Redesigning a minibinder against an Actinomycetes ester cyclase

The binder covers an exposed face of β-sheet on an ester cyclase from Actinomycetes, along with the loops and the short helical stretch at its edge. The sequence used may be one domain of the protein.

Target sequence: MAVVSDDERNKAVIRRVFDEFVNRGDFSVVDEIYRADVVDHQPLPGAPKGIPGVKYTIAGLRAGFPDLHVTIEDMSAHADHVVIHNTWRGTHLGEFLGLPPTGRAIEFTGVVVWRLTGGLIAERWGIGVDSNMLAVLGMKGLAPGARNGTRRNGTAKPPLSG

Starting binder, 65 residues: MTDEELRREMRELAEDYARNDPDDPLAQAIKLILREVASGDFDSESFESRELEKFIEYLKERRRR

Folding the sequences together gives this model.
């Protein structure tokens, strides 16, 4: 089998994001499957741009939820996009966004839209993911990065203070 | 933009994308997002609403090309 369609290649890349990076904590995978200038439209507060921001965001999630696990429920790919519907599970056992652990279990769904170029992740839209996570933690209104309404400038505000 | 306006815009975009390819992942994404929004109260001034507006603008710009 020498040839894999662009759709199948792109789906395989997105599976690696969850199977290797998010779910198993293999951060070196990010350098293999993401463009250096990747744009994440819903990063954690304080995340830098590009690959460092991707690693920062997942590191924060894994620190707050050491048992974090994301299941891909559905995946579709065409042209330069992959879209997934996923379920996020974990237990709030570590500090997250400056808040002490609550011990609460989380489970929520989300939609993630990925754009890839040359088999590398260029752009991510995590629609409803961060808001749903914050809602189940009782942190609604503390959404990552959005309150300033622009880019996350280098003068980071303290994480959401409420 | 009101929740009703956002939903109308999203439905129209889903129809536009699906006209070319009914299995288009972007049309699928819009339908999934509308389902997620319907499961909770959606406020046009919330963080989630602003991110949806940005995503809608992305879809509009992409269709122009």
């Amino acid at each position: 089998m020498a040839v894999v369609s662009d759709d199948e290649r792109n789906k395989a890349v997105i599976r690696r994001v969850f199977d290797e990076f998010v779910n198993r904590g293999d951060f070196s995978v990010v350098d293999e499957i993401y463009r250096a200038d990747v744009v994440d439209h819903q990063p954690l507060p304080g995340a830098p741009k590009g690959i460092p921001g991707v690693k920062y965001t997942i590191a924060g999630l894994r620190a707050g939820f050491p048992d974090l696990h994301v299941t891909i429920e559905d995946m579709s790919a065409h042209a330069d996009h992959v879209v997934i519907h996923n379920t996020w599970r974990g237990t709030h056992l570590g500090e997250f966004l400056g808040l002490p652990p609550t011990g609460r279990a989380i489970e929520f769904t989300g939609v993630v839209v990925w754009r890839l170029t040359g088999g590398l992740i260029a752009e991510r839209w995590g629609i409803g993911v961060d808001s749903n996570m914050l809602a189940v933690l009782g942190m609604k209104g503390l959404a990552p990065g959005a309150r300033n309404g622009t880019r996350r400038n280098g003068t980071a505000k303290p994480p959401l203070s409420g | 933009m009101t929740d009703e306006e956002l939903r109308r815009e999203m439905r129209e975009l889903a129809e536009d994308y699906a006209r070319n390819d009914p299995d288009d992942p972007l049309a699928q994404a819009i339908k999934l997002i509308l389902r997620e929004v319907a499961s909770g109260d959606f406020d046009s001034e919330s963080f989630e609403s602003r991110e949806l507006e940005k995503f809608i603008e992305y879809l509009k710009e992409r269709r122009r090309r």

On the target, the covered strands carry A77, H78, H81, V83 and H85, then V111 and V113, then W125 and I127. This is a greasy strip dotted with histidines. Around it lie polar and charged groups: Q42 and D80 in loops, and D130 and S131 in a helix. Two binder helices lie across this surface. From helix 2, P25, L26, A29, L32 and I33 packed on the strands, while E36 hydrogen-bonded to H85 and T109. From helix 3, F55 packed on V113, W125 and I127, Y58 hydrogen-bonded to H81, E51 did the same to Q42, and R62 formed a salt bridge with D80.

Every effect described here rests on how a structure prediction model scored the interface, so structures and outcomes alike are computed, not measured. Each design was compared with the reference, meaning the best design up to that point.

1. The first design combined L26→K/E51→R. In the starting binder, L26 on helix 2 packed on the target's H81, and E51 on helix 3 hydrogen-bonded to Q42 and packed on it. The modelled interaction got weaker, and the starting binder remained the reference. K26 still packed on H81, and R51 gained a salt bridge with D130 while keeping its packing on Q42. L52 lost its contact with I127. The new salt bridge evidently did not make up for the rest, though the pair cannot be separated.

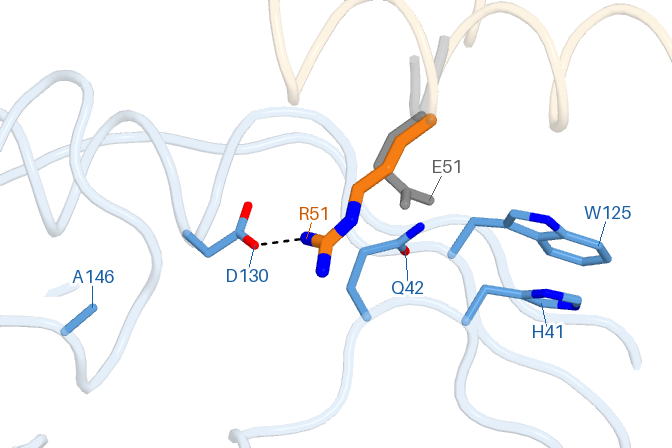
Close-up of E51→R near the target's Q42, W125 and D130, with the old side chain in gray, the new one in orange and target residues in blue. Each close-up shows one of several predicted models, with close polar atoms joined by dashes; the discussion ignores those that don't recur across predictions.

2. The next design carried P25→T/F55→I/Y58→D. P25, near the start of helix 2, packed on S76, A77, H78 and V83. On helix 3, F55 packed on V113, W125 and I127, and Y58 hydrogen-bonded to H81 and packed on W125. The design ranked far lower and was dropped. The model could not place the binder reliably, so no new contacts can be read. Losing two aromatic rings from a greasy surface is a likely contributor, but the three mutations were not tested apart.

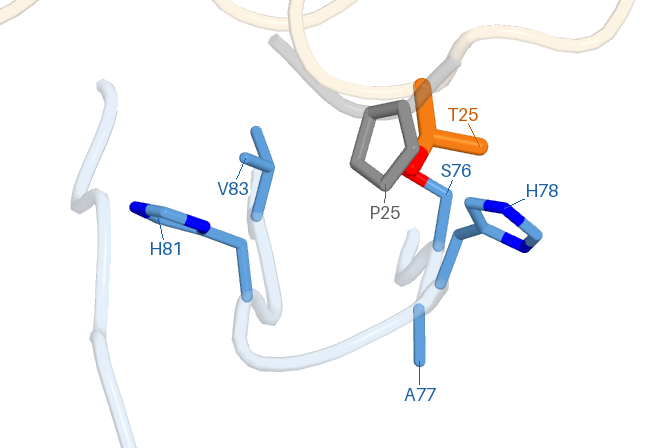
Close-up of P25→T by the target's S76, A77, H78, H81 and V83, with the variant laid onto the earlier design's pose.

3. S46→P was made alone. S46 sits at the start of helix 3 and had no steady contact with the target. The mutation made no real difference to predicted binding, and the reference was kept. P46 touched nothing steadily either. The pose shifted, E48 gained a hydrogen bond to S131, and L52 lost its packing on I127. Proline is usually tolerated in the first turn of a helix, which may be why the change cost so little.

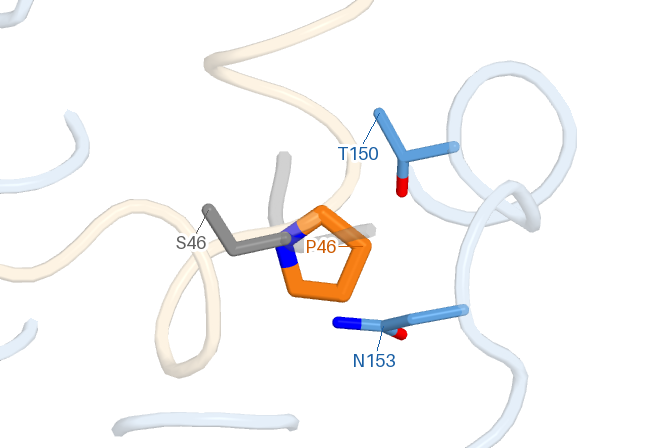
Close-up of S46→P, with the target's T150 and N153 drawn.

4. D23→R/E51→D came next. D23, in the loop before helix 2, had no steady target contact, while E51 hydrogen-bonded to Q42 and packed on it. This design was predicted to strengthen binding and became the new reference. R23 now packed on H78. D51 kept its packing on Q42 but lost the hydrogen bond and sat near the like charge of D130. The added contact at H78 is a plausible source of the gain, though the two mutations were made together.

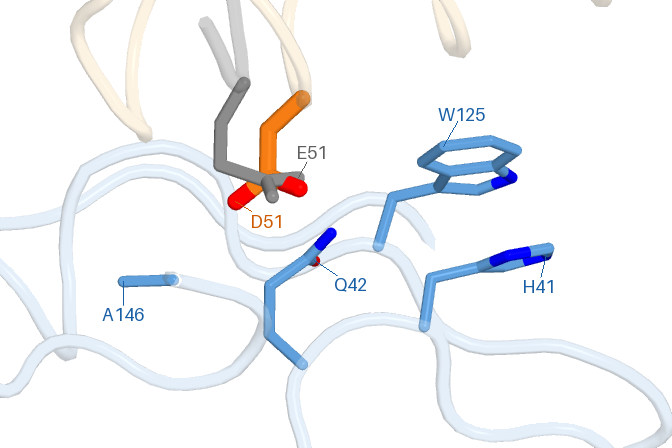
Close-up of E51→D beside the target's H41, Q42, W125 and A146.

5. The following design paired E36→Q/R62→E. E36, on helix 2, hydrogen-bonded to H85 and T109. R62, near the end of helix 3, held a salt bridge with D80 and packed on H81. The complex was predicted to be more stable, and the design became the reference. Q36 made only marginal contact with I127 and N132, and E62 kept its packing on H81 while facing the like charge of D80. The pose shifted as well. These contacts do not explain the gain.

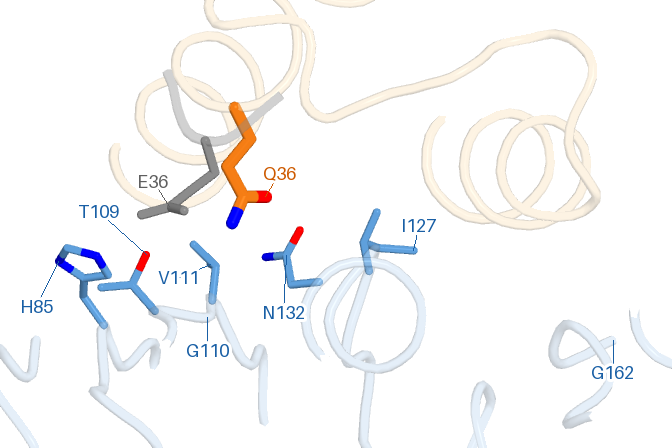
Close-up of E36→Q, with the target's H85, T109, V111, I127 and N132 among the residues drawn.

6. Three neighbors were changed together: E45→D/F47→Q/E48→Y. E45, in the loop before helix 3, had no steady contact. On the helix, F47 packed on P144, and E48 hydrogen-bonded to S131. The design ranked higher and was carried forward. D45 and Q47 made no steady contact, whereas Y48 packed on I127 and G128. An aromatic ring over I127 probably suits this greasy spot better than a carboxylate, but the trial does not isolate it.

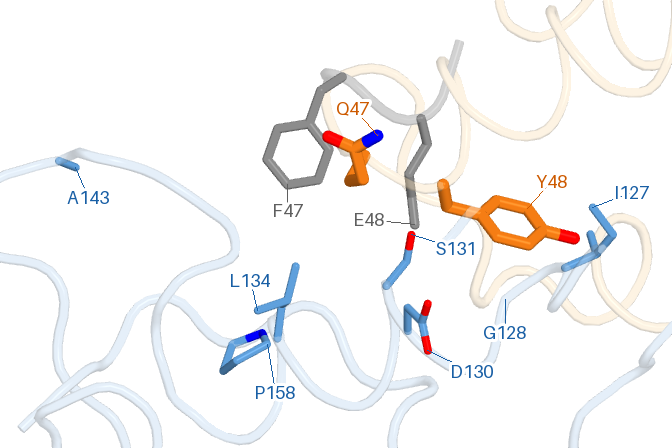
Close-up of E48→Y and F47→Q, with the target's I127, G128, D130 and S131 among the residues drawn.

7. On helix 3, D51→E/Y58→H/L59→V were combined. D51 packed on Q42, Y58 hydrogen-bonded to H81 and packed on E123 and W125, and L59 had no steady contact. The modelled interaction became much weaker, so the reference stood. E51 gained hydrogen bonds to the backbone of G128 and S131, and H58 kept its bond to H81. In a shifted pose, however, R23 lost H78, and both K54 and F55 lost W125. That lost packing, much of it on an aromatic residue, likely outweighed the new hydrogen bonds.

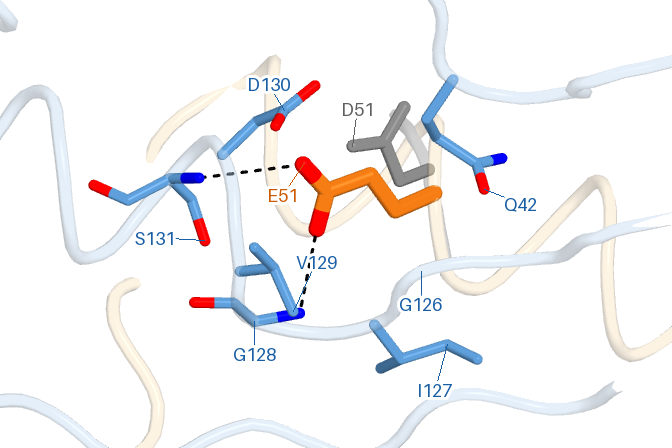
Close-up of D51→E, with the target's Q42, I127, G128, D130 and S131 among the residues drawn.

8. S46→P was tried again, alone, in the updated reference. As before, S46 had no steady contact with the target. This time the mutation was predicted to stabilize the complex, and the design became the reference. P46 itself touched nothing steadily. Elsewhere, Q28 gained a hydrogen bond to D74, and Q36 gained one to the backbone of I127 along with packing on that residue. Proline's rigidity may help hold the start of the helix, an effect that would depend on the surrounding sequence.

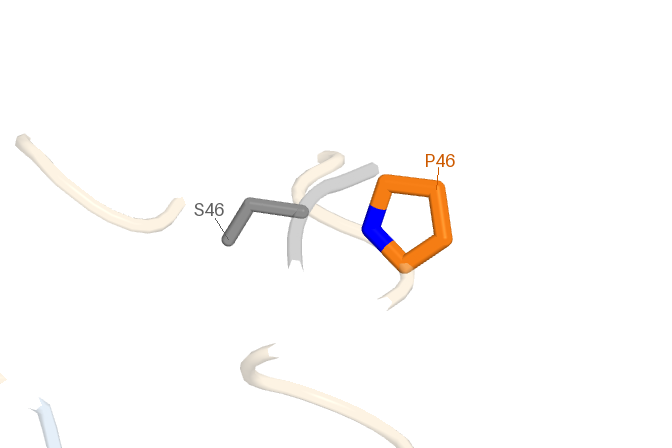
Close-up of S46→P, with no target residue close enough to be drawn.

9. S44→G/K54→D followed. S44, in the loop between the helices, had no steady contact, and K54, on helix 3, packed on W125. Predicted binding was essentially unchanged, and the reference was retained. G44 and D54 made no steady contact, while Y58 added packing on H81. The contact between K54 and W125 therefore seems dispensable here, perhaps because F55 and Y58 also cover that tryptophan.

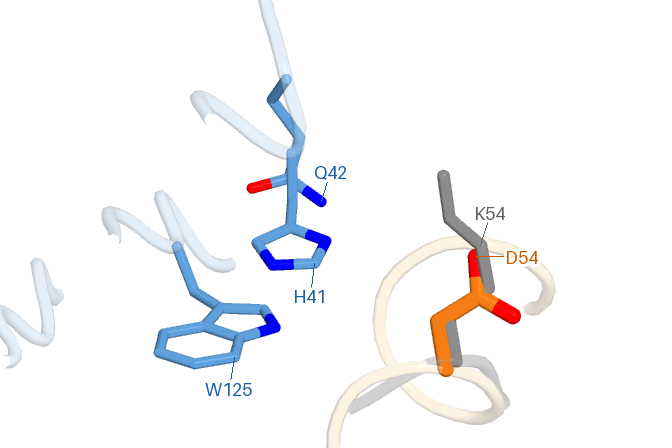
Close-up of K54→D by the target's H41, Q42 and W125.

10. The next design joined L32→N/Q36→I/Y48→F. On helix 2, L32 packed on H85 and V111, and Q36 hydrogen-bonded to the backbone of I127 and packed on it. Y48 packed on I127 and G128. The complex was predicted to be strongly destabilized, and the design was set aside. N32 hydrogen-bonded to S76 and packed on V83, I36 took over H85 and V111, and F48 added V111 to its contacts. The pose shifted, and P25 lost S76, A77 and H78. A polar side chain in place of L32 may have disturbed the greasy packing, but the mutations are not separable.

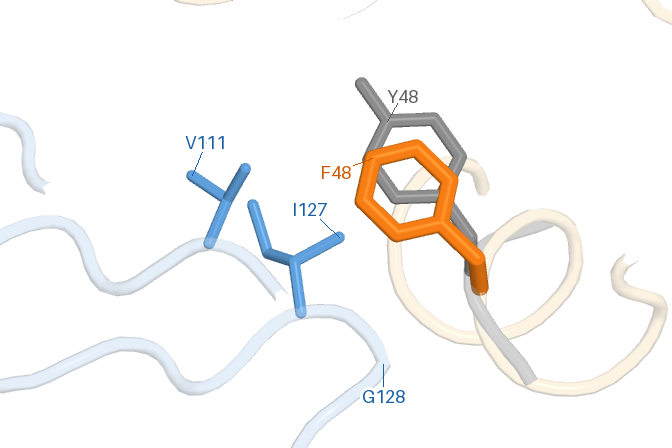
Close-up of Y48→F by the target's V111, I127 and G128, with the old binder laid onto the new pose.

11. Y58→H was then made alone. Y58 hydrogen-bonded to H81 and packed on W125. The design ranked level with the reference, which was kept. H58 preserved both contacts, while K54 exchanged its packing on W125 for a hydrogen bond to the backbone of H41. Histidine is also a polar aromatic, which would account for the even result.

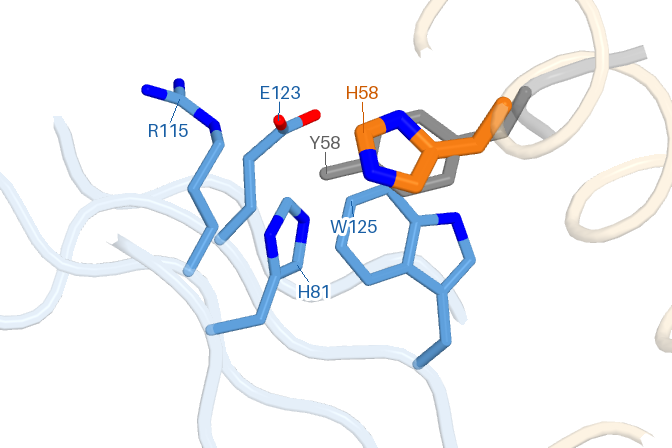
Close-up of Y58→H by the target's H81, R115, E123 and W125.

12. Two adjacent residues on helix 2 changed in P25→D/L26→I. P25 packed on S76, A77, H78, H81 and V83, and L26 packed on H81. Binding was predicted to weaken greatly, and the mutations were not kept. D25 retained all of that packing and added a hydrogen bond to the backbone of H78, and I26 still packed on H81. Farther away, Q28 lost its bond to D74 and K54 its packing on W125. The local contacts do not account for so large a drop.

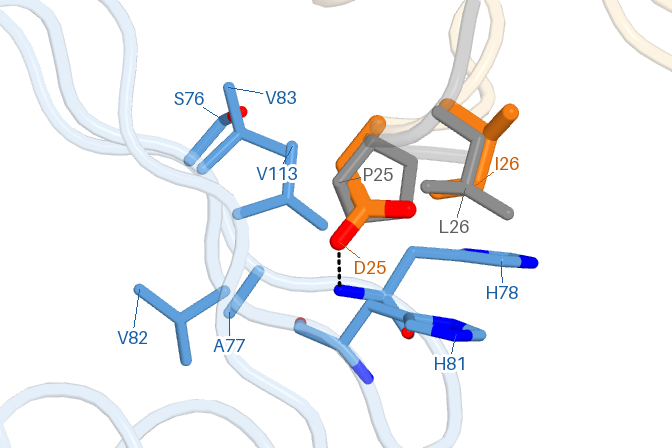
Close-up of P25→D and L26→I, with the target's S76, A77, H78, H81 and V83 among the residues drawn.

13. D43→E was tested alone. D43 lies in the loop between the helices and had no steady contact with the target. The outcome was about even, so the reference did not change. E43 made no steady contact either, although Q36 lost its packing on I127 and D45 its salt bridge with K140. Extending an acidic side chain that points at nothing on the target would be expected to matter little.

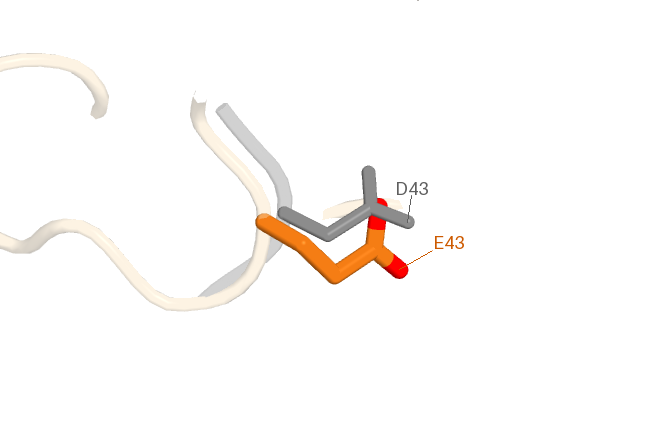
Close-up of D43→E, with no target residue close enough to be drawn.

14. Q36→H/D51→H/F55→W were introduced together. Q36 hydrogen-bonded to the backbone of I127 and packed on it, D51 hydrogen-bonded to Q42 and packed on it, and F55 packed on V113, W125 and I127. The design ranked far lower and was discarded. H36 packed on T109 instead, H51 kept only its packing on Q42, and W55 touched the same three residues as before. F42 also lost S131. The missing hydrogen bonds probably contributed, but no single mutation can be blamed.

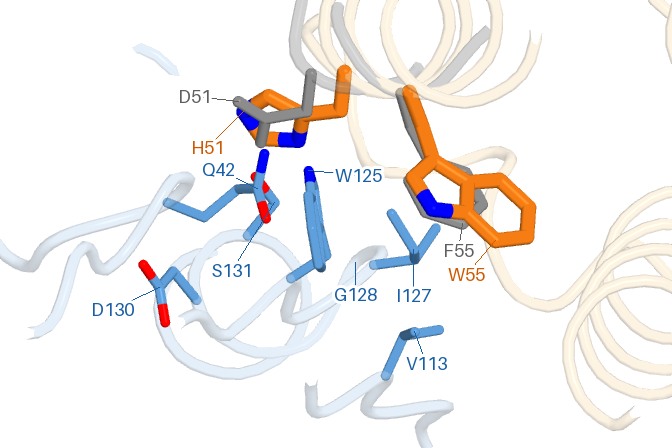
Close-up of F55→W and D51→H, with the target's Q42, V113, W125, I127 and D130 among the residues drawn.

15. L26→N was made alone. L26 packed on H81 from helix 2. The modelled interaction weakened, and the reference stayed in place. N26 still packed on H81, while Q36 lost its packing on I127. The likely reason is polarity: an amide offers less greasy surface than leucine, even where the listed contact survives.

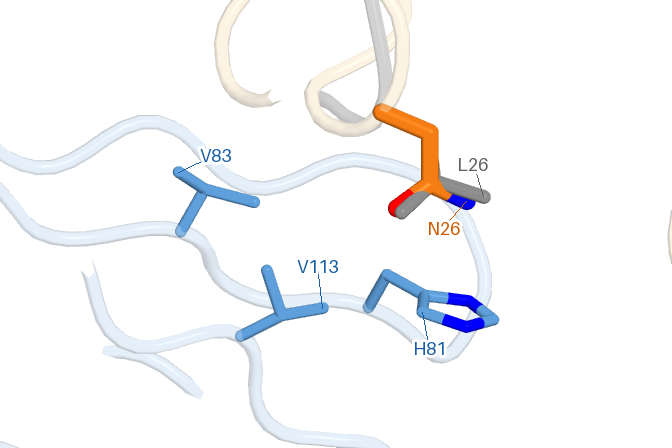
Close-up of L26→N by the target's H81, V83 and V113.

16. The next combination was P25→V/F42→A/Y48→F. P25 packed on S76, A77, H78, H81 and V83. F42, in the loop between the helices, packed on G128, S131 and N132, and Y48 packed on I127 and G128. The design was predicted to bind less well and was not adopted. V25 and F48 kept their contacts, but A42 had none, and Q36 lost its hydrogen bond to I127. Losing the large ring at position 42 is a reasonable suspect, not a proven cause.

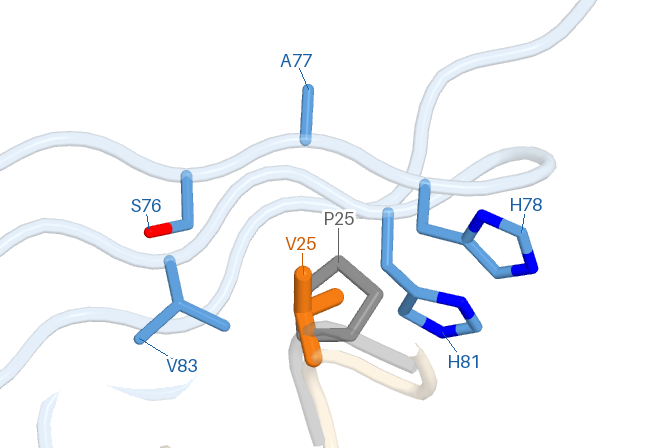
Close-up of P25→V by the target's S76, A77, H78, H81 and V83.

17. I33→V/Q47→S/E62→Q formed another triple. I33 packed on I127, Q47 made slight contact with S131, and E62 packed on H81 near the like charge of D80. No meaningful change was predicted, and the reference was retained. V33 kept I127, Q62 kept H81, and S47 made slight contact with R147. D45 lost its salt bridge with K140, and D51 its hydrogen bond to Q42. Valine and isoleucine are both greasy and similar in shape, which fits the small effect.

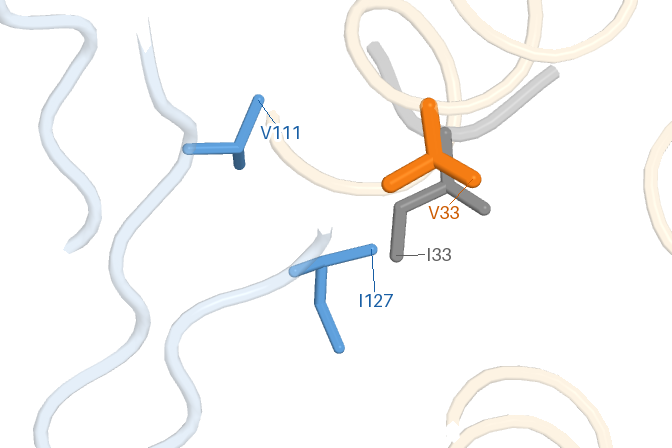
Close-up of I33→V by the target's V111 and I127.

18. The last design combined I33→L/Y58→F/R65→Q. I33 packed on I127, Y58 hydrogen-bonded to H81 and packed on W125, and R65, at the end of the chain, formed a salt bridge with D80. The complex was predicted to be less stable, and the reference held. L33 gained packing on V111, but F58 kept only W125, and Q65 made no steady contact. Losing the polar links to H81 and D80 is the likeliest reason, though the three mutations came together.

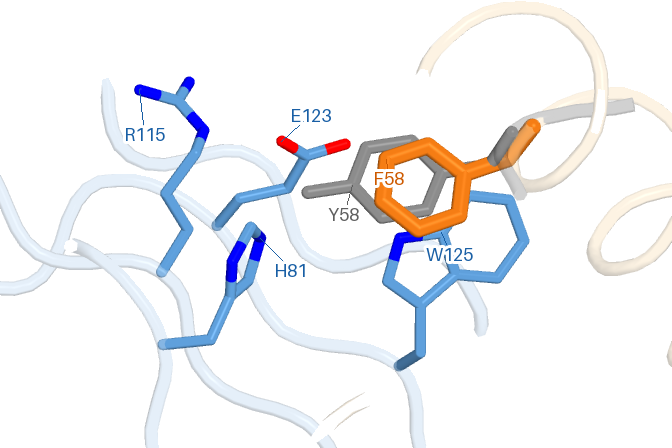
Close-up of Y58→F by the target's H81, R115, E123 and W125.

The best design overall was therefore the one from trial 8, carrying D23→R, E36→Q, E45→D, S46→P, F47→Q, E48→Y, E51→D and R62→E. It ranked far higher than the starting binder, with a confidently predicted interface.

Final binder: MTDEELRREMRELAEDYARNDPRDPLAQAIKLILRQVASGDFDSDPQYSRDLEKFIEYLKEERRR

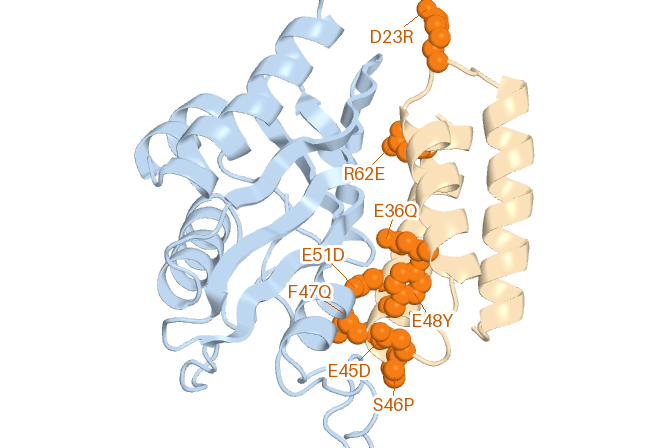
The whole final complex, with the target in pale blue, the binder in pale orange and the side chains that differ from the start shown as orange spheres.

For this target, the predictions favor a greasy core framed by a few well-placed polar groups. On helix 2, L26 is best left as leucine: asparagine alone weakened the modelled interaction, and lysine and isoleucine appeared only in losing combinations. P25 also looks worth keeping, since threonine, aspartate and valine all came in designs that ranked lower, though never alone. L32 and I33 supply greasy contacts to V111 and I127, and valine was tolerated at position 33. At position 36, uncharged glutamine came in with a gain, and its later replacements arrived in losing groups.

On helix 3, position 58 favors a ring that can also hydrogen-bond to H81. Histidine matched tyrosine, while phenylalanine and aspartate appeared only in weaker designs. F55 covers W125 and its neighbors, and both isoleucine and tryptophan there accompanied large losses. Y48 adds an aromatic surface over I127, and phenylalanine in its place remains unresolved. Aspartate is the favored residue at position 51, even beside D130, so matching charges by eye is a poor guide there. Proline at position 46 helped only once the surrounding sequence had changed.

Positions 43, 54 and 62 look more forgiving. What the predictions advise against is putting polar groups in place of the greasy residues of helix 2, giving up the hydrogen bond to H81, or assuming that a new hydrogen bond or salt bridge will pay for lost packing.